# Reshaping a minibinder against YnaK

The starting design is a 72-residue minibinder whose three helices lie against YnaK, a ParB-like nuclease domain-containing protein from Escherichia coli.

Target sequence: MSEKLKIVYRPLQELSPYAHNARTHSTEQVAQLVESIKQFGWTNPVLIDEKGEIIAGHGRVMAAEMLKMDSVPVIVLSGLTDEQKQR

Starting design: SKEAIAKALKENYKDASPADKKEFKRLLKRFIREAAQGGINFPFQSSIDDDDFEFSEDELDIAIFYFVLFQQ

Folding the sequences together gives this model.
Amino acid sequence: MSEKLKIVYRPLQELSPYAHNARTHSTEQVAQLVESIKQFGWTNPVLIDEKGEIIAGHGRVMAAEMLKMDSVPVIVLSGLTDEQKQR
Amino acid sequence: SKEAIAKALKENYKDASPADKKEFKRLLKRFIREAAQGGINFPFQSSIDDDDFEFSEDELDIAIFYFVLFQQ
């Protein structure tokens, strides 16, 4: 059963980075995301699961931390298996 | 997988409130503009700024898939 899409703002401290993805983003890559947010605003909501674990958008969360943002827009996706989230 | 994530996002979108659909479409249009500056061009990208523009089902599928594909 699918859930309704909601774009909600969540405090950064409520998001759990997926344990092994924080190391996939270089300092230079995160800096580029910081500049993109400054130029275009926040374009892609972070995708999280029901537990608050980040499915997609780890780099933007790191950029948001560098920008000292209080919250970010997120979409909660449910019904995905761990395998579906990782690939 | 990117396909599974995009499918879930599309299914969740179909049941979303009118306000949430409007906001999500606004973010998709912003993504399309950003992608065009990066050299990824959609056939419908010049139309997204028209006052009466609406995504077709195919356009929405394409936009959502690339939105998920380019998540970082």

Binder L9 and F24 rest on a hydrophobic patch around target L5 and I75. Helix 2 continues toward target F40 and T43, helix 3 meets target N44, and the tail reaches target R60. All structures and outcomes here are computed, and none has been checked by experiment. Each variant is compared with its parent, the best design so far.

## 1. S1Y and L27N

Problem: Binder S1 forms a backbone hydrogen bond with target Q84, and L27 in helix 2 lies against target T43 and P45. What do S1Y and L27N do?

Solution: Predicted binding is greatly reduced, so the parent stays. The variant cannot be placed reliably on the target. Losing hydrophobic contact at binder position 27 is a plausible cause, but neither mutation is tested alone.

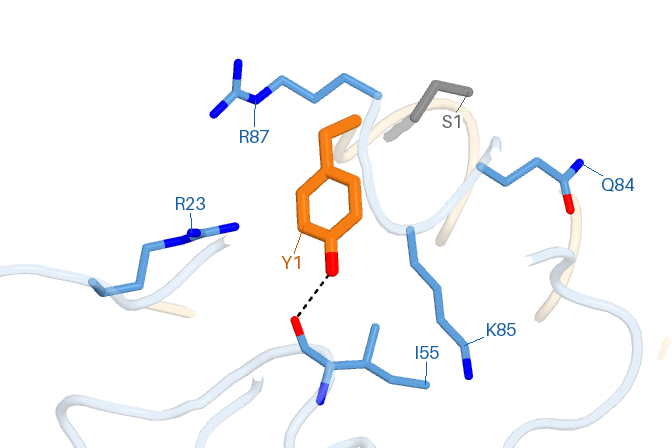
S1Y near target I55, Q84 and R87, with the old side chain gray, the new one orange and target residues blue. Dashes in these pictures mark polar contacts in a single prediction; the text follows the consensus of the predictions, so the two can differ.

## 2. N12Y

Problem: Binder N12, in helix 1, touches target E3 and L5 and hydrogen-bonds to their backbones. How does N12Y fare?

Solution: It ranks about level and is not kept. Tyrosine reaches target L77 and bonds to S78, while binder A8 loses target L80, so gains and losses may cancel.

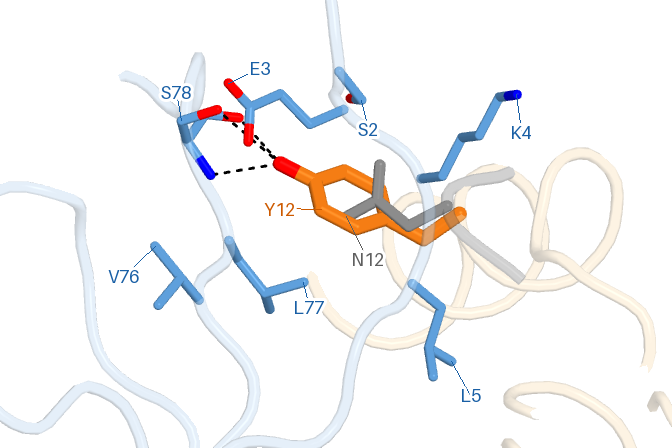
N12Y beside target E3, L5, L77 and S78.

## 3. E23L

Problem: Binder E23, in helix 2, leans on target I7. What follows from E23L?

Solution: Predicted binding is essentially unchanged, and the parent stays. Leucine also touches target I7, suggesting that glutamate's carbon chain already serves this contact.

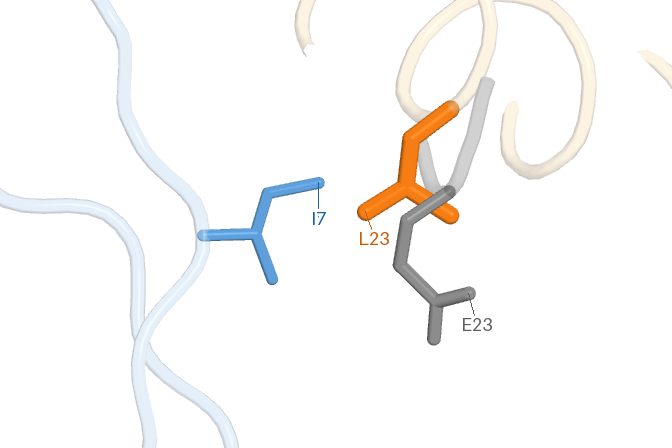
E23L next to target I7.

## 4. N12L, E34Y and F67Y

Problem: Binder N12 touches target E3 and L5, E34 in helix 2 hydrogen-bonds to target T43, and F67 in helix 3 covers target N44 and P45. What happens with N12L, E34Y and F67Y?

Solution: The ranking hardly moves, and none is retained. Binder L12 adds target K4 and L77, binder Y34 trades the hydrogen bond for contact with target S36 and F40, and binder Y67 bonds to the backbone of target N44 and P45. Opposing effects could be hidden in the combination.

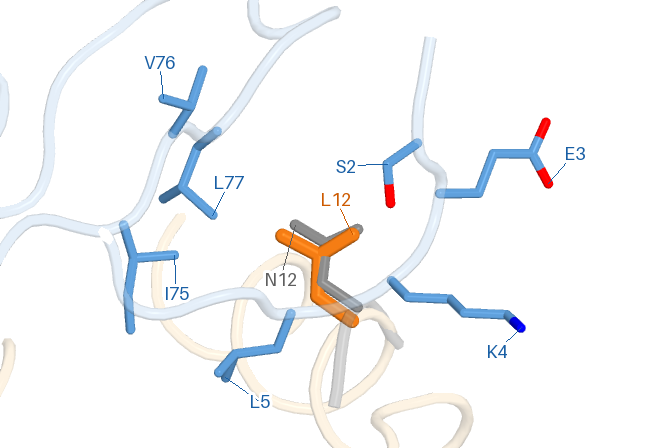
N12L among target E3, K4, L5 and L77.

## 5. E11K

Problem: Binder E11, in helix 1, only grazes target S2. Does the charge reversal E11K matter?

Solution: It brings a slight predicted gain and becomes the parent. Lysine makes no lasting target contact, so the contacts leave the gain unexplained.

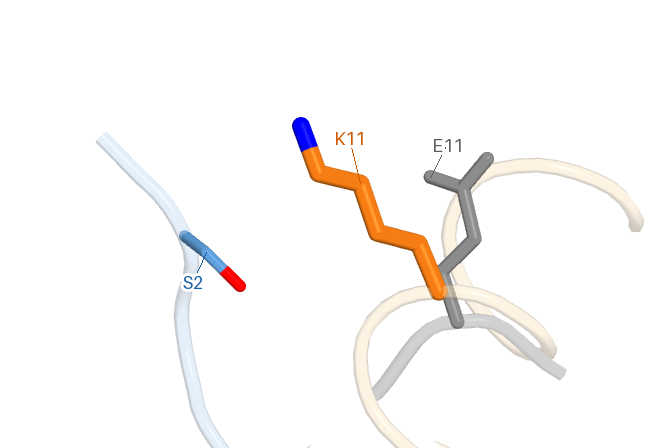
E11K near target S2.

## 6. E23L

Problem: Binder E23 still rests on target I7. What does E23L do in the parent carrying K11?

Solution: Again the ranking is about the same, and glutamate stays. Leucine keeps the contact, but binder D20 loses its salt bridge to target K6, which might offset any benefit.

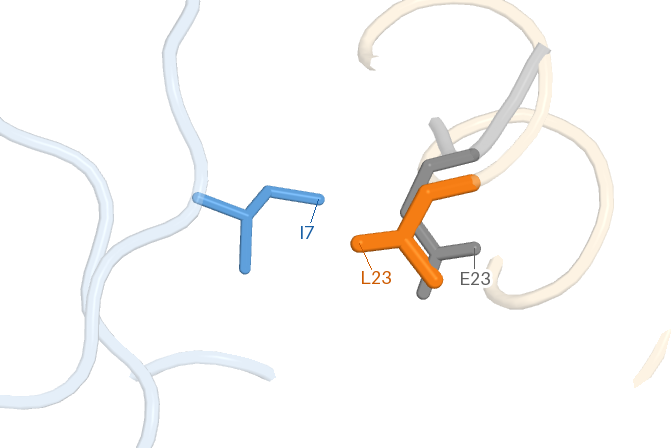
E23L alongside target I7.

## 7. D15A and Q37A

Problem: Binder D15, in helix 1, brushes target E3 and K4, while Q37 in helix 2 now has no stable target contact. What comes of D15A and Q37A?

Solution: Predicted binding is improved, and both carry forward. Binder A15 sits against target K4, while binder A37 stays free of steady contact. Removing an acid near target E3 may help, as may alanine's preference for helices, but the credit cannot be divided.

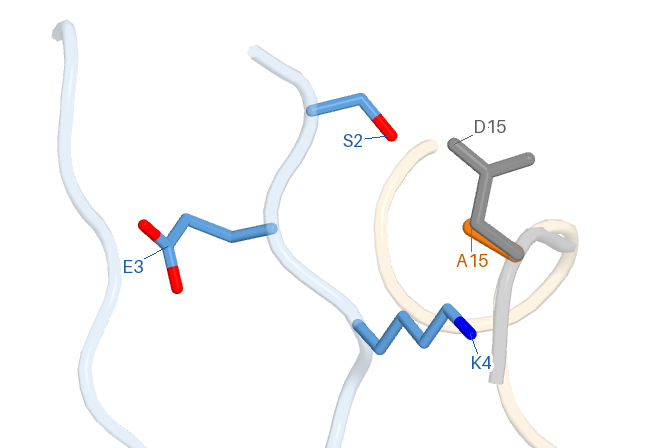
D15A beside target S2, E3 and K4.

## 8. E59D

Problem: Binder E59, in helix 3, makes no persistent target contact. What is the effect of E59D?

Solution: There is no clear predicted change, so it is dropped. Aspartate keeps the charge and likewise has no steady partner on the target, which probably explains the tie.

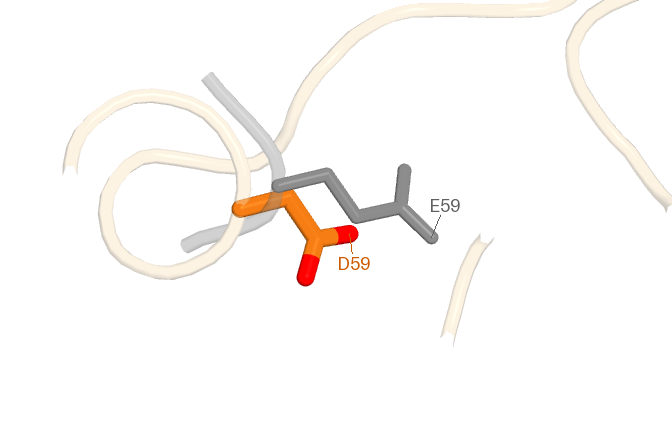
E59D, with no target residue near enough to draw.

## 9. F31S

Problem: Binder F31, in helix 2, skims target N44. How does F31S compare?

Solution: It ranks alongside the parent, which stays. Serine hydrogen-bonds to target N44, but that bond may only repay the cost of displacing water from the polar groups.

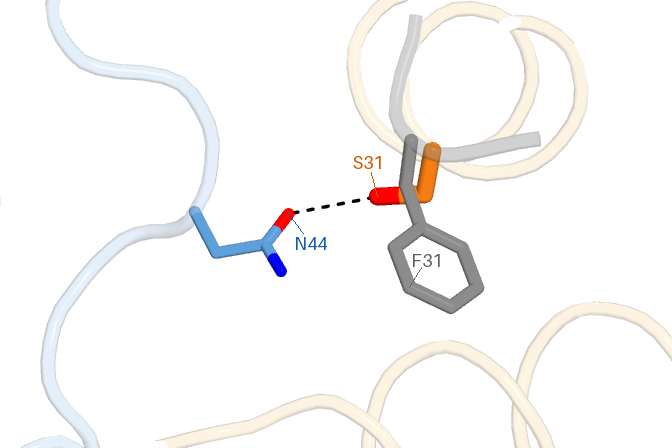
F31S next to target N44.

## 10. F67M

Problem: Binder F67, in helix 3, presses against target N44. What does F67M change?

Solution: It is predicted to strengthen binding and is kept. Methionine holds the contact and adds a backbone hydrogen bond with target N44, while binder E23 gains a bond to target Y9. A flexible side chain may settle against this loop more easily than a rigid ring.

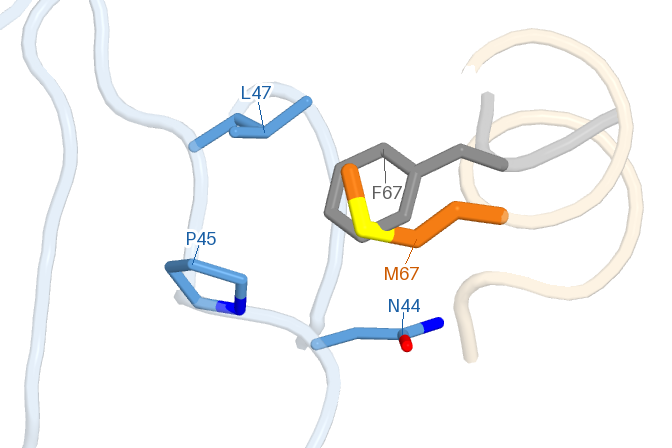
F67M by target N44, P45 and L47.

## 11. L27Y, E59D and M67F

Problem: Binder L27 touches target P45, binder E59 has no steady partner, and binder M67 engages target N44. What results from L27Y, E59D and M67F?

Solution: The variant is slightly inferior by the score and is set aside. Binder Y27 nestles among target I7, W42, P45 and P73 and hydrogen-bonds to target Y9. Binder D59 stays unengaged. Undoing F67M may be the cost, although phenylalanine keeps the backbone bond here, so that bond alone cannot explain methionine's advantage.

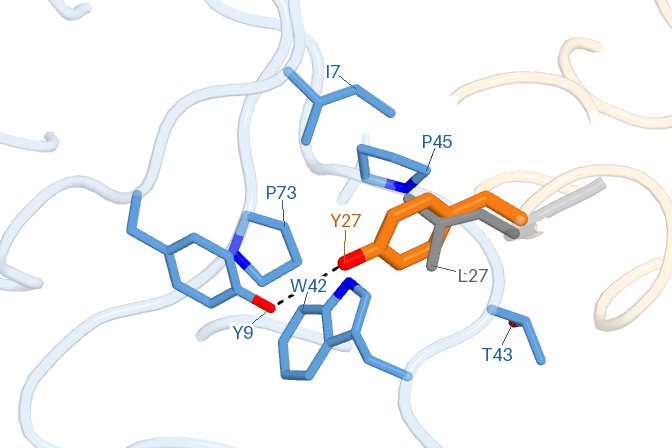
L27Y among target I7, Y9, W42, P45 and P73.

## 12. N12Q, L27Y and S56K

Problem: Binder N12 contacts target E3 and L5, binder L27 meets target P45, and S56, in a binder loop, has no steady contact. How do N12Q, L27Y and S56K perform?

Solution: The variant ranks better and becomes the parent. The longer binder Q12 reaches target L77 and bonds to the backbone of V76. Binder Y27 again fills the site around target W42 and bonds to Y9, while binder K56 finds no lasting partner. Tyrosine's ring and hydroxyl seem suited to a hydrophobic site with a polar edge, but no mutation's share is isolated.

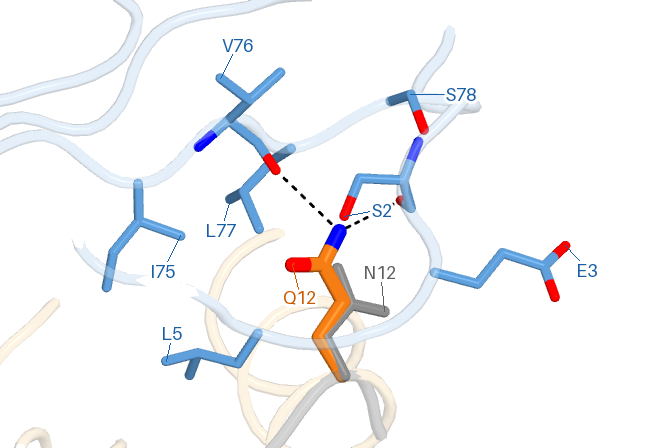
N12Q near target E3, L5, V76 and L77.

## 13. E34M and Q71M

Problem: Binder E34 now hydrogen-bonds to target S36 and T43 and forms a salt bridge with R60. Q71, in the binder's tail, bonds to target N44, P45 and R60. What do E34M and Q71M do?

Solution: Predicted binding is about the same, and the parent stays. The polar bonds disappear, but binder M34 lies on target F40 and T43, and binder M71 on target N44, L47 and A56. Nonpolar packing may compensate.

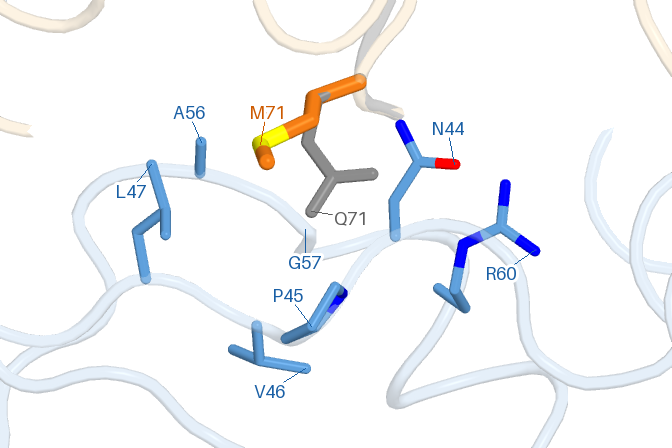
Q71M among target N44, L47, A56 and R60.

## 14. E34I

Problem: Binder E34 touches target F40 and has polar links to target S36, T43 and R60. What about E34I alone?

Solution: The result is a predicted loss, so glutamate remains. Isoleucine touches target F40 and T43 without those links, and binder Q71 loses bonds to target R60 and the N44 backbone. Since variants with methionine or tyrosine here held level, lost polarity may not be the whole cause. Isoleucine's branched shape may fit poorly, or companion mutations may have masked a cost earlier.

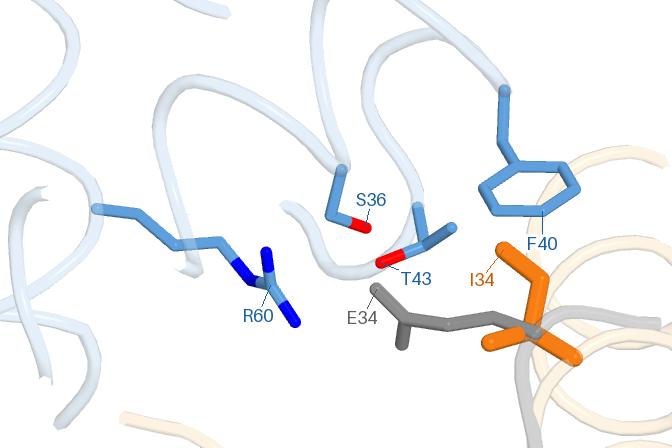
E34I facing target S36, F40, T43 and R60.

## 15. L9I and Q72N

Problem: Binder L9, in helix 1, sits on target L5 and I75. Binder Q72, the last residue, touches target L33 and bonds through its backbone to target H58, G59 and R60. Where do L9I and Q72N lead?

Solution: The pair ranks slightly worse and is not adopted. Binder I9 shifts to target L47 and L77, while binder N72 moves to target H25 and loses the H58 bond. Either altered fit could be responsible.

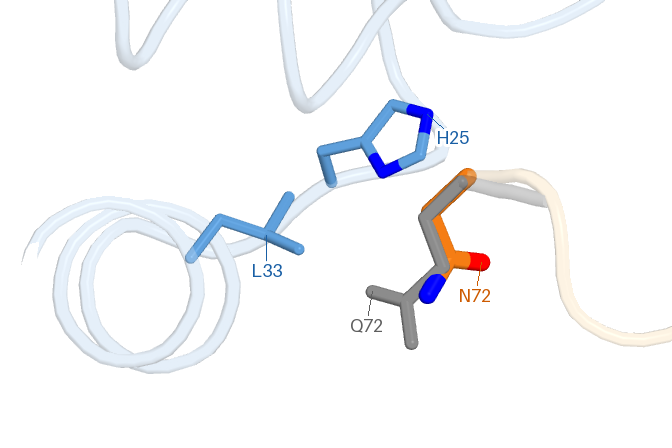
Q72N near target H25 and L33.

## What this target wants

The best design is variant 12, which carries E11K, N12Q, D15A, L27Y, Q37A, S56K and F67M. It ranks far better than the start, and its interface is predicted with confidence.

Final design: SKEAIAKALKKQYKAASPADKKEFKRYLKRFIREAAAGGINFPFQSSIDDDDFEFKEDELDIAIFYMVLFQQ

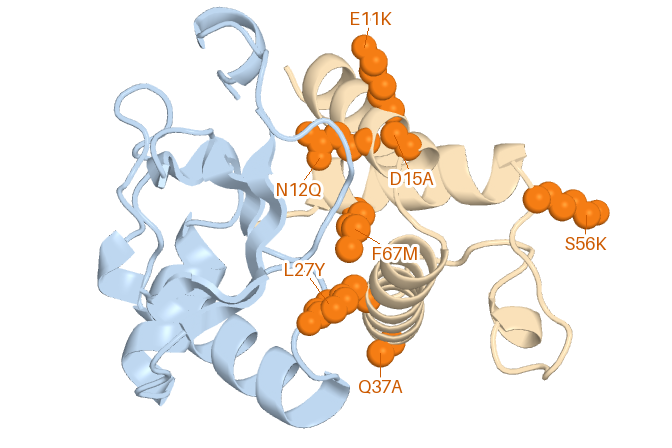
The final complex, with the target pale blue, the binder pale orange and the side chains that differ from the start as orange spheres.

The predictions favor a binder that covers target L5, I7 and I75 with hydrophobic side chains, here L9 and F24, and sets a flexible methionine at position 67 against target N44. They also favor, as part of a combination, tyrosine at binder position 27 by target W42 and Y9, and glutamine at position 12 reaching the target's V76 backbone. Alanines at binder positions 15 and 37 are favored as a pair, and lysine at 11 slightly. Binder E34 and Q71 supply a polar network around target R60, though paired methionines rank similarly.

Changes to avoid, by these predictions, are isoleucine at binder position 34, S1Y with L27N and, more mildly, L9I with Q72N. Extra contacts alone, as with N12Y, need not improve predicted binding.